Substitutions in a minibinder against an EF-hand domain-containing protein

The target is a eukaryotic EF-hand domain-containing protein: MWKYSPEASNYRKPGLSTAQRKKSGLKPELTEEQKQEIREAFDLFDADGSGSIDVKELKVAMRALGFEPKKEEVKKMIADIDKEGSGTIEFEDFLAMMTQKMSEKDSKEEILKAFRLFDDDGTGKISFKNLKRVAKELGENLTDEELQEMIDEADRDGDGEVNEQEFLRIMKKTSLY

The starting design is a 63-residue minibinder: SALMVALWPRLFLKTLKRELENMPEGPPLSDEERLRMIRYIDEILVVVKAEIPYLREERRRNQ

Folding the sequences together gives this model.
């Protein structure tokens, strides 16, 4: 019996456009609308049309695109782009950075959708029972020892189950992302 | 271990494929789009499935 429940999702979201942008065998490319969105966010802070913005505006420009970066993330991003300390960010650097951030966001969202398919009882964690159910439904011949070892490998906080952050971490180790 | 790490994407990809196969035809995805995604997942799964026996032998040797 298929244990995946449609009630866990009110709508079946289009996975194709996300998968097309996140396919590991393809270069991450933005649509022209996404590029225009990035251009518009950048232009909000490039008031004189010089083609560059103050690094202090980076966080706000990212928020205009729907990101909520932490201070430490912004500091690292500035350090990666403005190695000479010029205090400015050119559009091409902003575009490259946002292209990567949008690709990462799409991948994270897709991985977390799969997390909810594993966590079908809605506890917020993948239990041994959840993992065993998934393996059985897929016809995988995994022993209880192997299933427990999978959990042990992913479980960083030692509670015996796998939370969303741990799931994301182990999926990222596999180069899918 | 590398084996245990690799088993997670194997289950993830098979779960995604099964979801795509059970998806009703038509919007939001055309049949062509759905089949293309399934084929892509199958291509990755061929690679992942080929790695598992190698990783099992590597684990055995390191035990």
């Amino acid at each position: 019996m298929w244990k995946y429940s449609p009630e866990a999702s009110n709508y079946r979201k289009p996975g194709l456009s996300t998968a097309q942008r996140k396919k590991s065998g393809l270069k991450p490319e933005l649509t022209e609308e996404q590029k225009q969105e990035i251009r518009e966010a950048f232009d909000l802070f490039d008031a004189d049309g010089s083609g560059s913005i103050d690094v202090k505006e980076l966080k706000v420009a990212m928020r205009a695109l729907g990101f909520e970066p932490k201070k430490e993330e912004v500091k690292k991003m500035i350090a990666d782009i403005d190695k000479e300390g010029s205090g400015t960010i050119e559009f091409e650097d902003f575009l490259a950075m946002m292209t990567q951030k949008m690709s990462e966001k799409d991948s994270k969202e897709e991985i977390l959708k799969a997390f909810r398919l594993f966590d079908d009882d809605g506890t917020g964690k993948i239990s041994f029972k959840n993992l065993k159910r998934v393996a059985k439904e897929l016809g995988e011949n995994l022993t209880d020892e192997e299933l427990q070892e999978m959990i042990d490998e992913a479980d960083r906080d030692g509670d015996g189950e796998v939370n969303e952050q741990e799931f994301l971490r182990i999926m990222k180790k596999t180069s899918l992302y | 271990s590398a084996l245990m790490v690799a088993l997670w994407p194997r289950l993830f990809l098979k779960t995604l494929k099964r979801e795509l196969e059970n998806m009703p035809e038509g919007p939001p995805l055309s049949d062509e789009e759905r089949l293309r995604m399934i084929r892509y997942i199958d291509e990755i799964l061929v690679v992942v499935k080929a790695e598992i026996p190698y990783l099992r032998e590597e684990r055995r040797r390191n035990q």

All structures and outcomes described here come from computation, and none has been measured in an experiment.

The first step combines L11->T and K14->W in the binder's first helix. L11 sits among target F118, L138, E140, L142 and M150, while K14 forms a salt bridge with target E140 and a hydrogen bond to the backbone of L138. Predicted binding is far weaker, and the starting design remains the parent, the design on which the next step builds. No reliable bound arrangement emerges. Lost hydrophobic packing and a lost charge pair are both plausible causes, and this step cannot separate them.

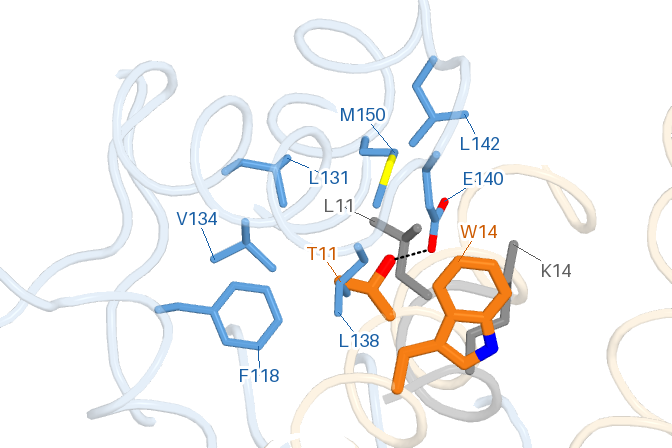
L11->T and K14->W, with old side chains gray, new ones orange, and target residues including F118, L138 and E140 blue. Here and below, any dashes link polar atoms that lie close in one sampled model; the text counts only contacts that most of the models share.

R18->K shortens a first-helix side chain that lies against target E137 and hydrogen-bonds to its backbone. The modelled interaction is about as strong as before, so R18 stays. The binder shifts, leaving lysine only grazing target E137 and L138. Keeping a positive charge near the glutamate may be enough.

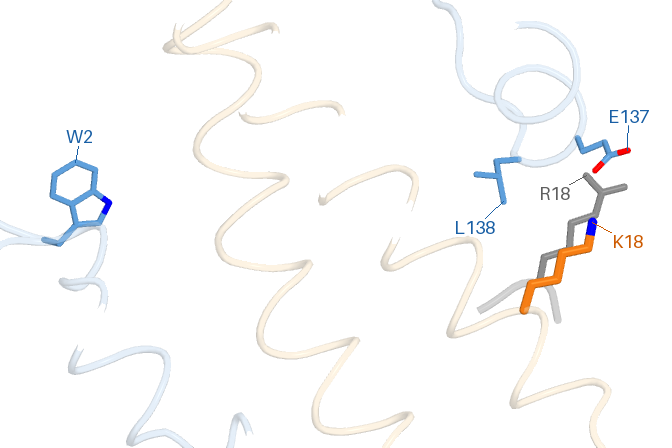
R18->K beside target W2, E137 and L138.

Further along that helix, N22->M replaces a residue with no consistent target contact. Predicted binding hardly changes, and the parent is kept. Although the binder repositions and R18 loses its packing against target E137, methionine finds no lasting partner either.

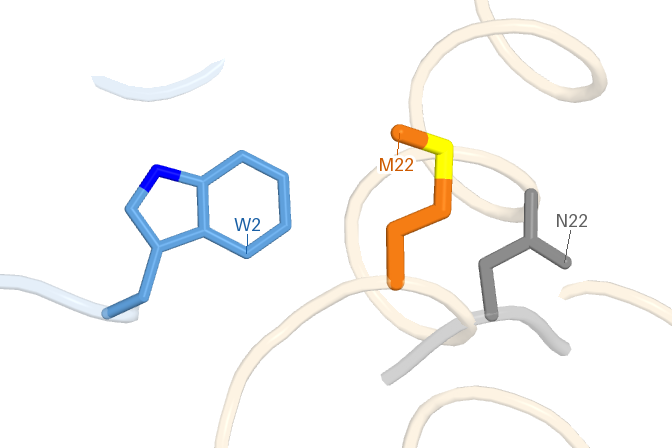
N22->M, shown with target W2.

In the second helix, M37->W enlarges a side chain that has no stable hold on the target. The strength of the modelled interaction stays level, and the substitution is set aside. In a shifted arrangement, tryptophan rests on target L26 and K27, and binder Y40 also reaches K27. These added contacts bring no evident benefit.

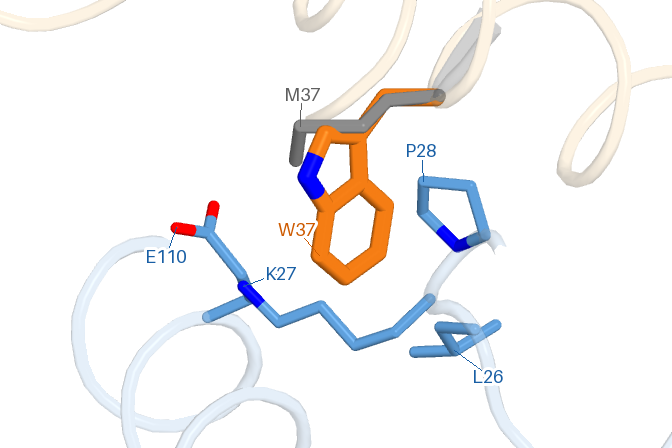
M37->W near target L26, K27, P28 and E110, with the old binder overlaid on the new pose.

E19->R reverses the charge of a first-helix residue lying against target L117. Predicted binding is stronger, and this variant becomes the parent. Arginine keeps the L117 contact, while the binder settles so that its F12, L16 and Y40 meet target W2. The gain may come from this repositioning or from a better charge match to an acidic target, since R19 forms no salt bridge itself.

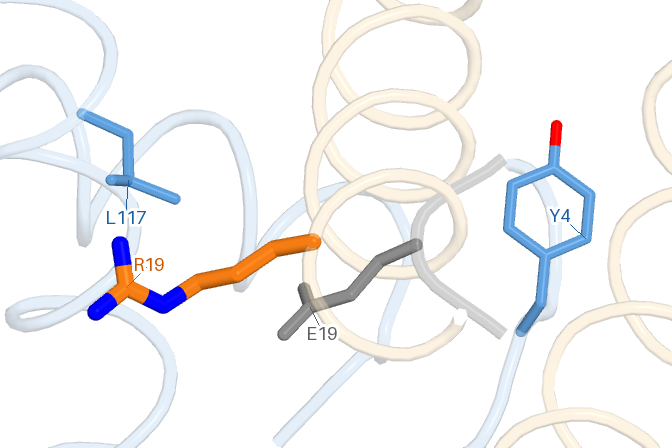
E19->R with target Y4 and L117.

M37->R puts a charge where methionine now just brushes target W2. There is no appreciable change in predicted binding, so the parent keeps M37. Arginine has no regular partner here. Elsewhere, binder K14 gains a hydrogen bond to the backbone of target L138, and binder Y40 leaves target L26.

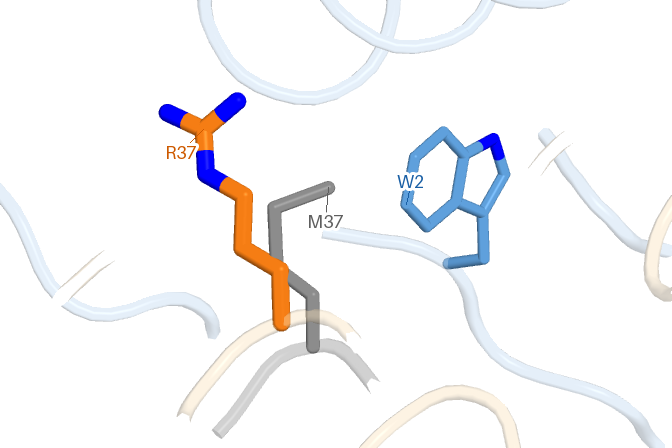
M37->R, shown with target W2.

The next step pairs K14->T with E43->G. K14 lies against target L138 and forms a salt bridge with E140, whereas E43, in the second helix, has no persistent target contact. The modelled interaction gets much weaker, and neither is kept. In a shifted complex, threonine still touches L138 but loses E140, and glycine only skims target L26. The missing salt bridge could be responsible, as could glycine's tendency to loosen a helix.

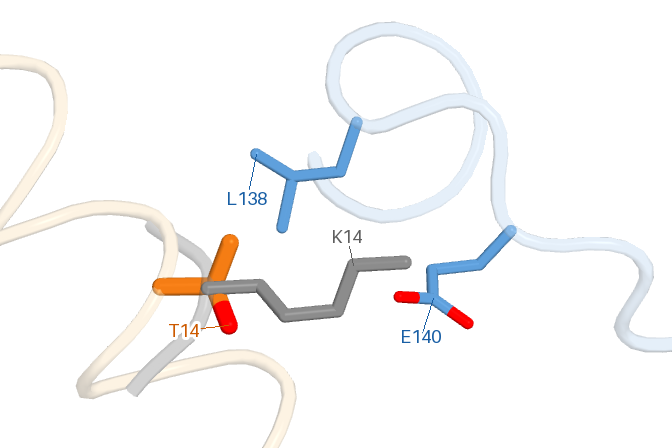
K14->T beside target L138 and E140.

M4->H alters a first-helix residue resting on target E149, M150 and E153. Predicted binding is weaker, so methionine stays. Histidine contacts target E146, E149 and M150 and hydrogen-bonds to E149, but no longer reaches E153, and binder F12 and Y40 lose target W2. A flexible, nonpolar chain seems to fit this target helix better than a polar ring, even one that adds a hydrogen bond.

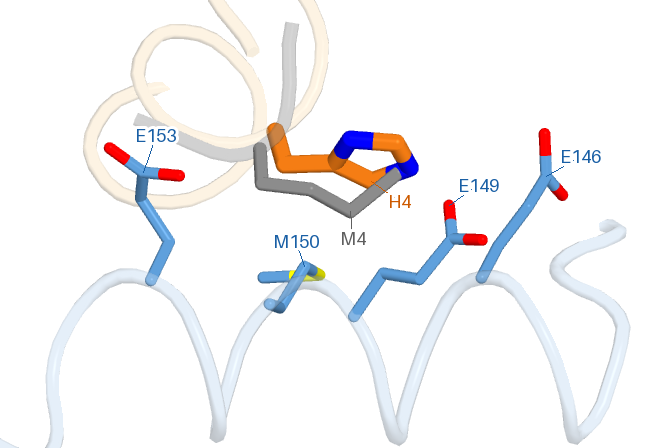
M4->H against target E146, E149, M150 and E153.

One helical turn along, L7->R replaces a leucine that contacts target L142 and M150. The result is a far weaker modelled interaction, and the parent stands. Arginine touches the same residues and adds a salt bridge to target E146, but binder L11 loses L142, and binder F12 and L16 lose target W2. The bridge probably cannot repay the cost of placing a charge on a hydrophobic patch.

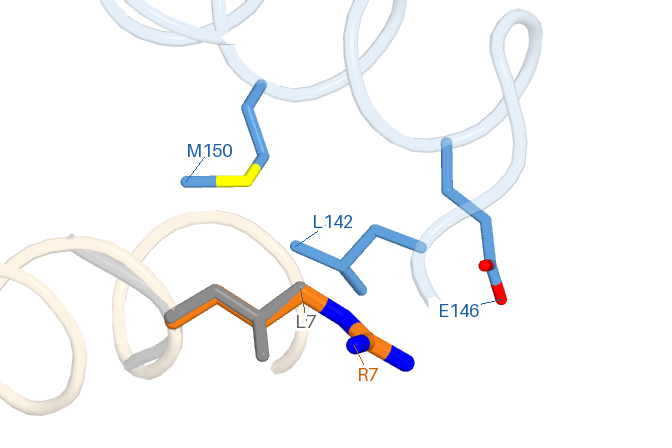
L7->R with target L142, E146 and M150.

L7->M and R10->M together change that same leucine and an arginine that forms a salt bridge with target E140. Predicted binding weakens, and the pair is dropped. M7 preserves the contacts with target L142 and M150, while M10 lies against E140 with no charge to offer it. The lost bridge is the likelier cause, though neither substitution is tested alone.

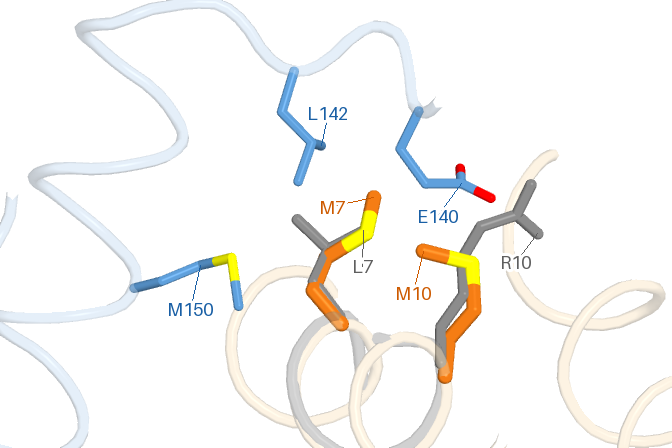
L7->M and R10->M beside target E140, L142 and M150.

L11->K changes the leucine nestled among target F118, L138, E140, L142 and M150. The modelled interaction becomes far weaker, so L11 is retained. The variant has no dependable placement on the target, probably because lysine would bury a charge in mostly nonpolar surroundings. This fits the earlier variant containing T11 and shows that changing this position alone can disrupt the predicted complex.

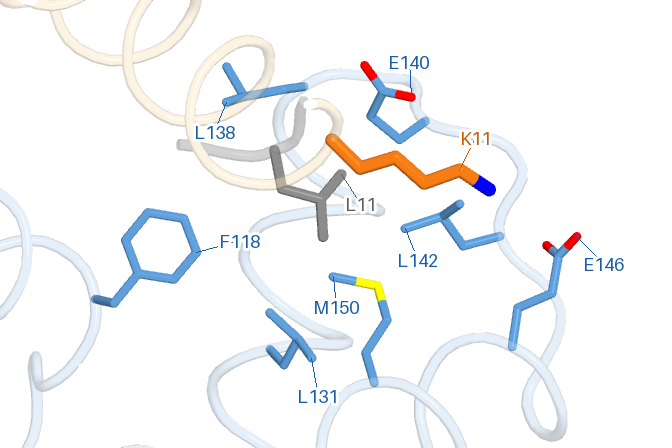
L11->K among target residues including F118, L131, L138, L142 and M150.

R18->S exchanges an arginine that, in the current parent, forms a salt bridge with target E137. Predicted binding is weaker, and R18 remains. Serine makes no sustained target contact. Since lysine was tolerated earlier, the position appears to favor a long, positively charged side chain.

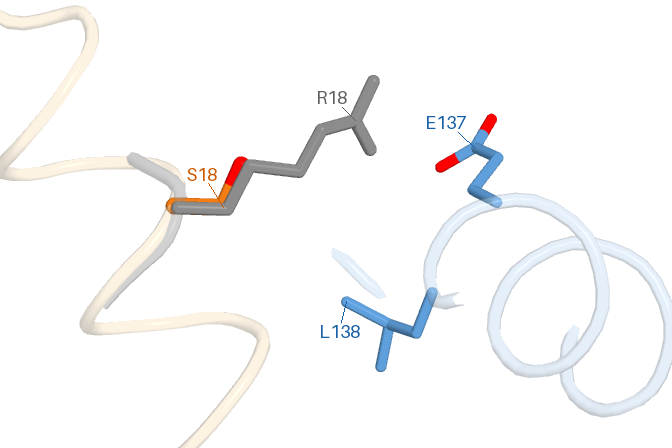
R18->S near target E137 and L138.

On the second helix, L55->Y replaces a leucine that does not regularly meet the target. The modelled interaction gets weaker, and tyrosine is not adopted. It only grazes target K13, while binder F12 loses target W2 and binder E51 loses target Y11. The larger ring may disturb how the target's N-terminal segment lies, but its own contacts explain little.

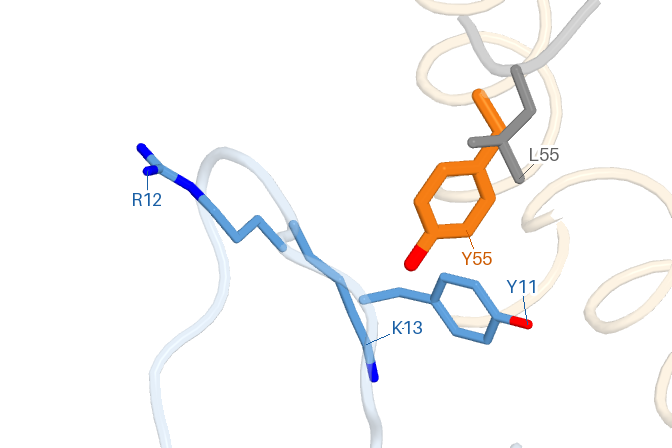
L55->Y with target Y11, R12 and K13.

Next door, R56->N changes the binder's salt-bridge partner for target E146. Predicted binding is much weaker, leaving the parent in place. Asparagine does not engage the target, and binder V5, L11 and F12 lose contact with target K173, L142 and L176, respectively. The charge pair likely helps seat the binder as a whole.

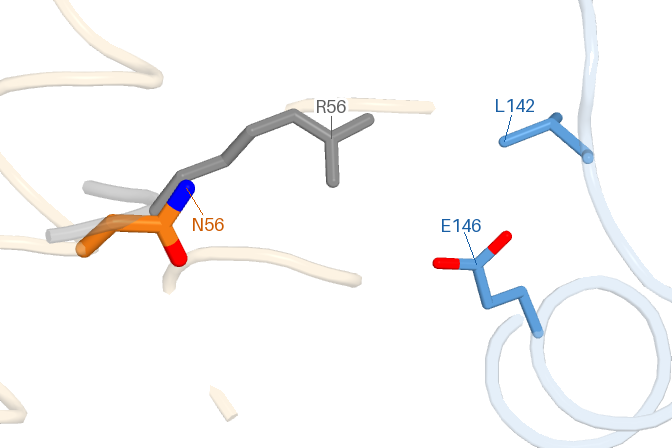
R56->N near target L142 and E146.

P9->A replaces a proline within the first helix that touches target Y4, M171, T174 and L176. The modelled interaction gets stronger, and A9 joins R19 in the parent. Alanine retains only T174, and neighboring contacts rearrange: binder V5 reaches T174, L11 trades target L138 and L142 for A135, and K14 hydrogen-bonds to the L138 backbone. Alanine supplies the backbone NH that proline lacks, so a more regular helix may outweigh the lost packing.

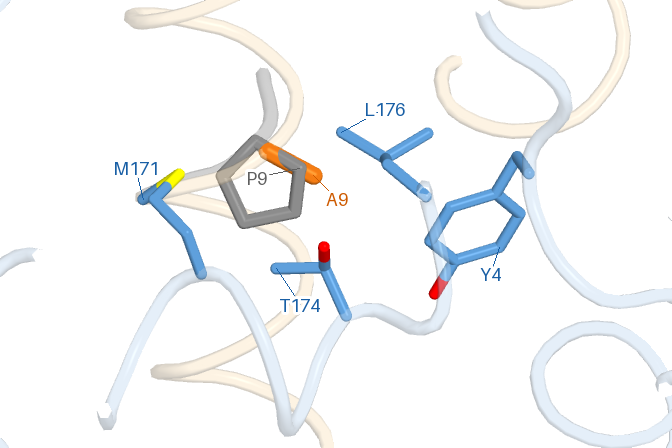
P9->A with target Y4, M171, T174 and L176.

Y40->Q changes a second-helix tyrosine that leans on target W2 and hydrogen-bonds to its backbone. Predicted binding is essentially unchanged, and the parent keeps Y40. Glutamine lies against target L26 instead, and binder R19 reaches target K113, apparently an even exchange.

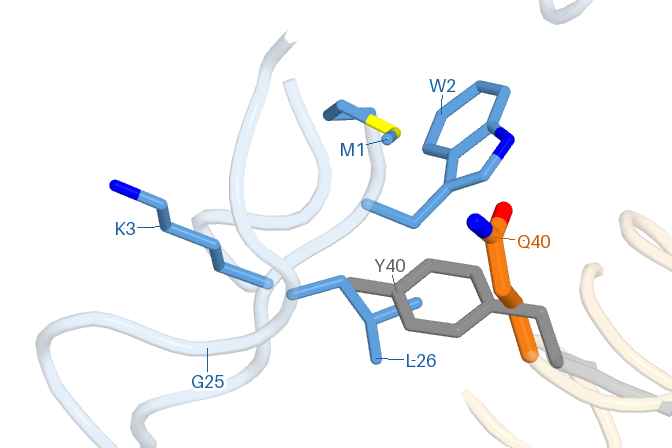
Y40->Q with target M1, W2, K3, G25 and L26.

V5->W enlarges a first-helix residue that touches target K173 and T174. The modelled interaction is neither clearly stronger nor weaker, so valine stays. Tryptophan hydrogen-bonds to target E153 and spreads over R169, I170 and K173, but binder W8, A9 and L11 lose target M171, T174 and M150, respectively. Gains at the edge may be cancelled by looser packing at the center.

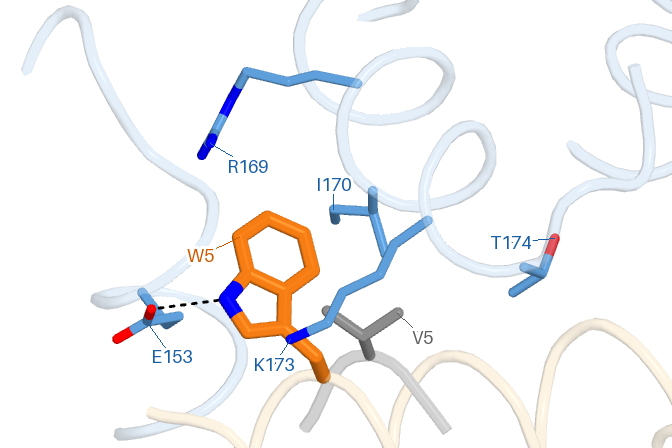
V5->W among target E153, R169, I170, K173 and T174.

M37->R and Y40->Q now come together, in a parent where M37 has no steady partner and Y40 contacts target W2 and hydrogen-bonds to its backbone. Predicted binding is stronger, and both are carried forward. R37 forms a salt bridge with target E110, Q40 hydrogen-bonds to the backbone of target G25, and binder I44 gains G25 and L26. Each substitution was neutral alone, although M37->R was tried before A9 was present. Removing the tyrosine may let the second helix settle where arginine can reach E110, so the credit belongs to the combination.

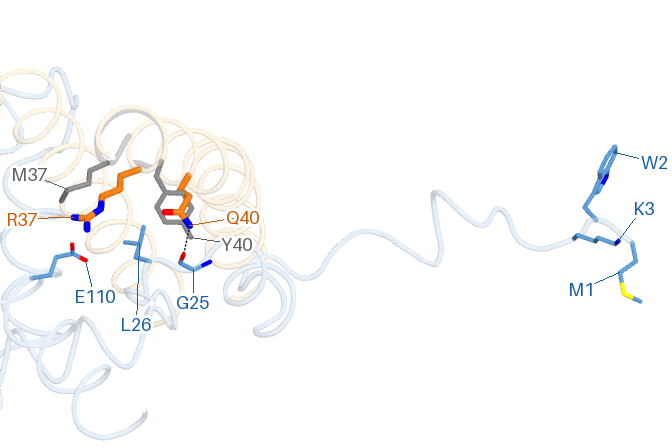
M37->R and Y40->Q with target residues including W2, G25, L26 and E110.

L13->S and L55->K change a leucine in each helix. L13 rests on target L26 and L176, while L55 lightly brushes target P14. The modelled interaction gets far weaker, and both leucines are retained. Serine hydrogen-bonds to target Y177, lysine finds no lasting contact, and binder R18 loses its salt bridge to target E137. Lost hydrophobic packing at position 13 is a plausible cause, but L55->Y also weakened predicted binding, so position 55 may contribute.

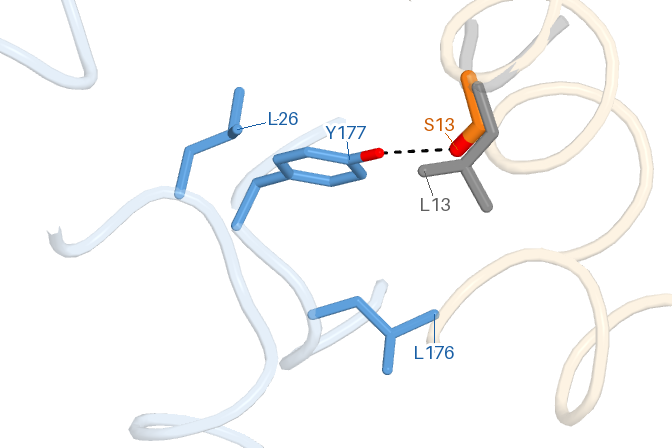
L13->S beside target L26, L176 and Y177.

The best design of the series carries P9->A, E19->R, M37->R and Y40->Q, and its predicted binding is far stronger than that of the starting design: SALMVALWARLFLKTLKRRLENMPEGPPLSDEERLRRIRQIDEILVVVKAEIPYLREERRRNQ

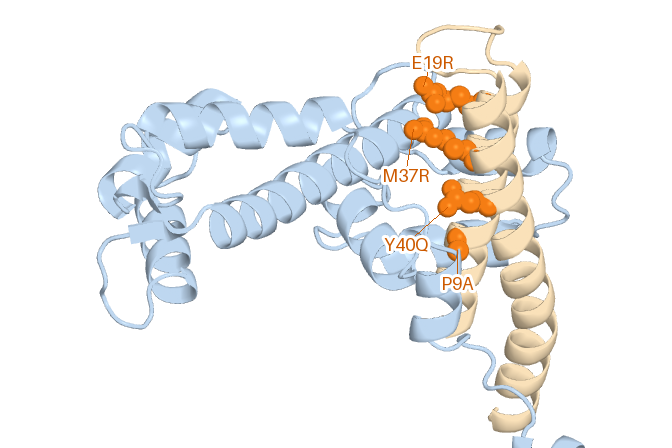
The whole final complex, with the target pale blue, the binder pale orange and side chains that differ from the start as orange spheres.

The predictions favor a hydrophobic face on the binder's first helix: methionine at 4 and leucines at 7 and 11 around target M150, and probably leucine at 13 against target L26 and L176. Binder W8 and F12 pack extensively around target F167 and M171, though neither is varied. Alanine is preferred to proline at 9, and arginine to glutamate at 19.

Around that face, the predictions favor long, positive side chains facing the target's glutamates. The clearest cases are binder R56 with target E146 and binder R18 with target E137, while support for binder R10 and K14 at target E140 comes only from paired substitutions. On the second helix, R37 and Q40 are favored together, reaching target E110 and the G25 backbone.

The changes to avoid, by these predictions, are a positive charge at binder position 7 or 11, histidine at 4, tyrosine at 55, and neutral replacements for the salt-bridging residues. Larger nonpolar side chains at 5, 22 or 37 bring no predicted gain, and a new hydrogen bond or salt bridge appears to be a poor trade for well-fitted hydrophobic packing.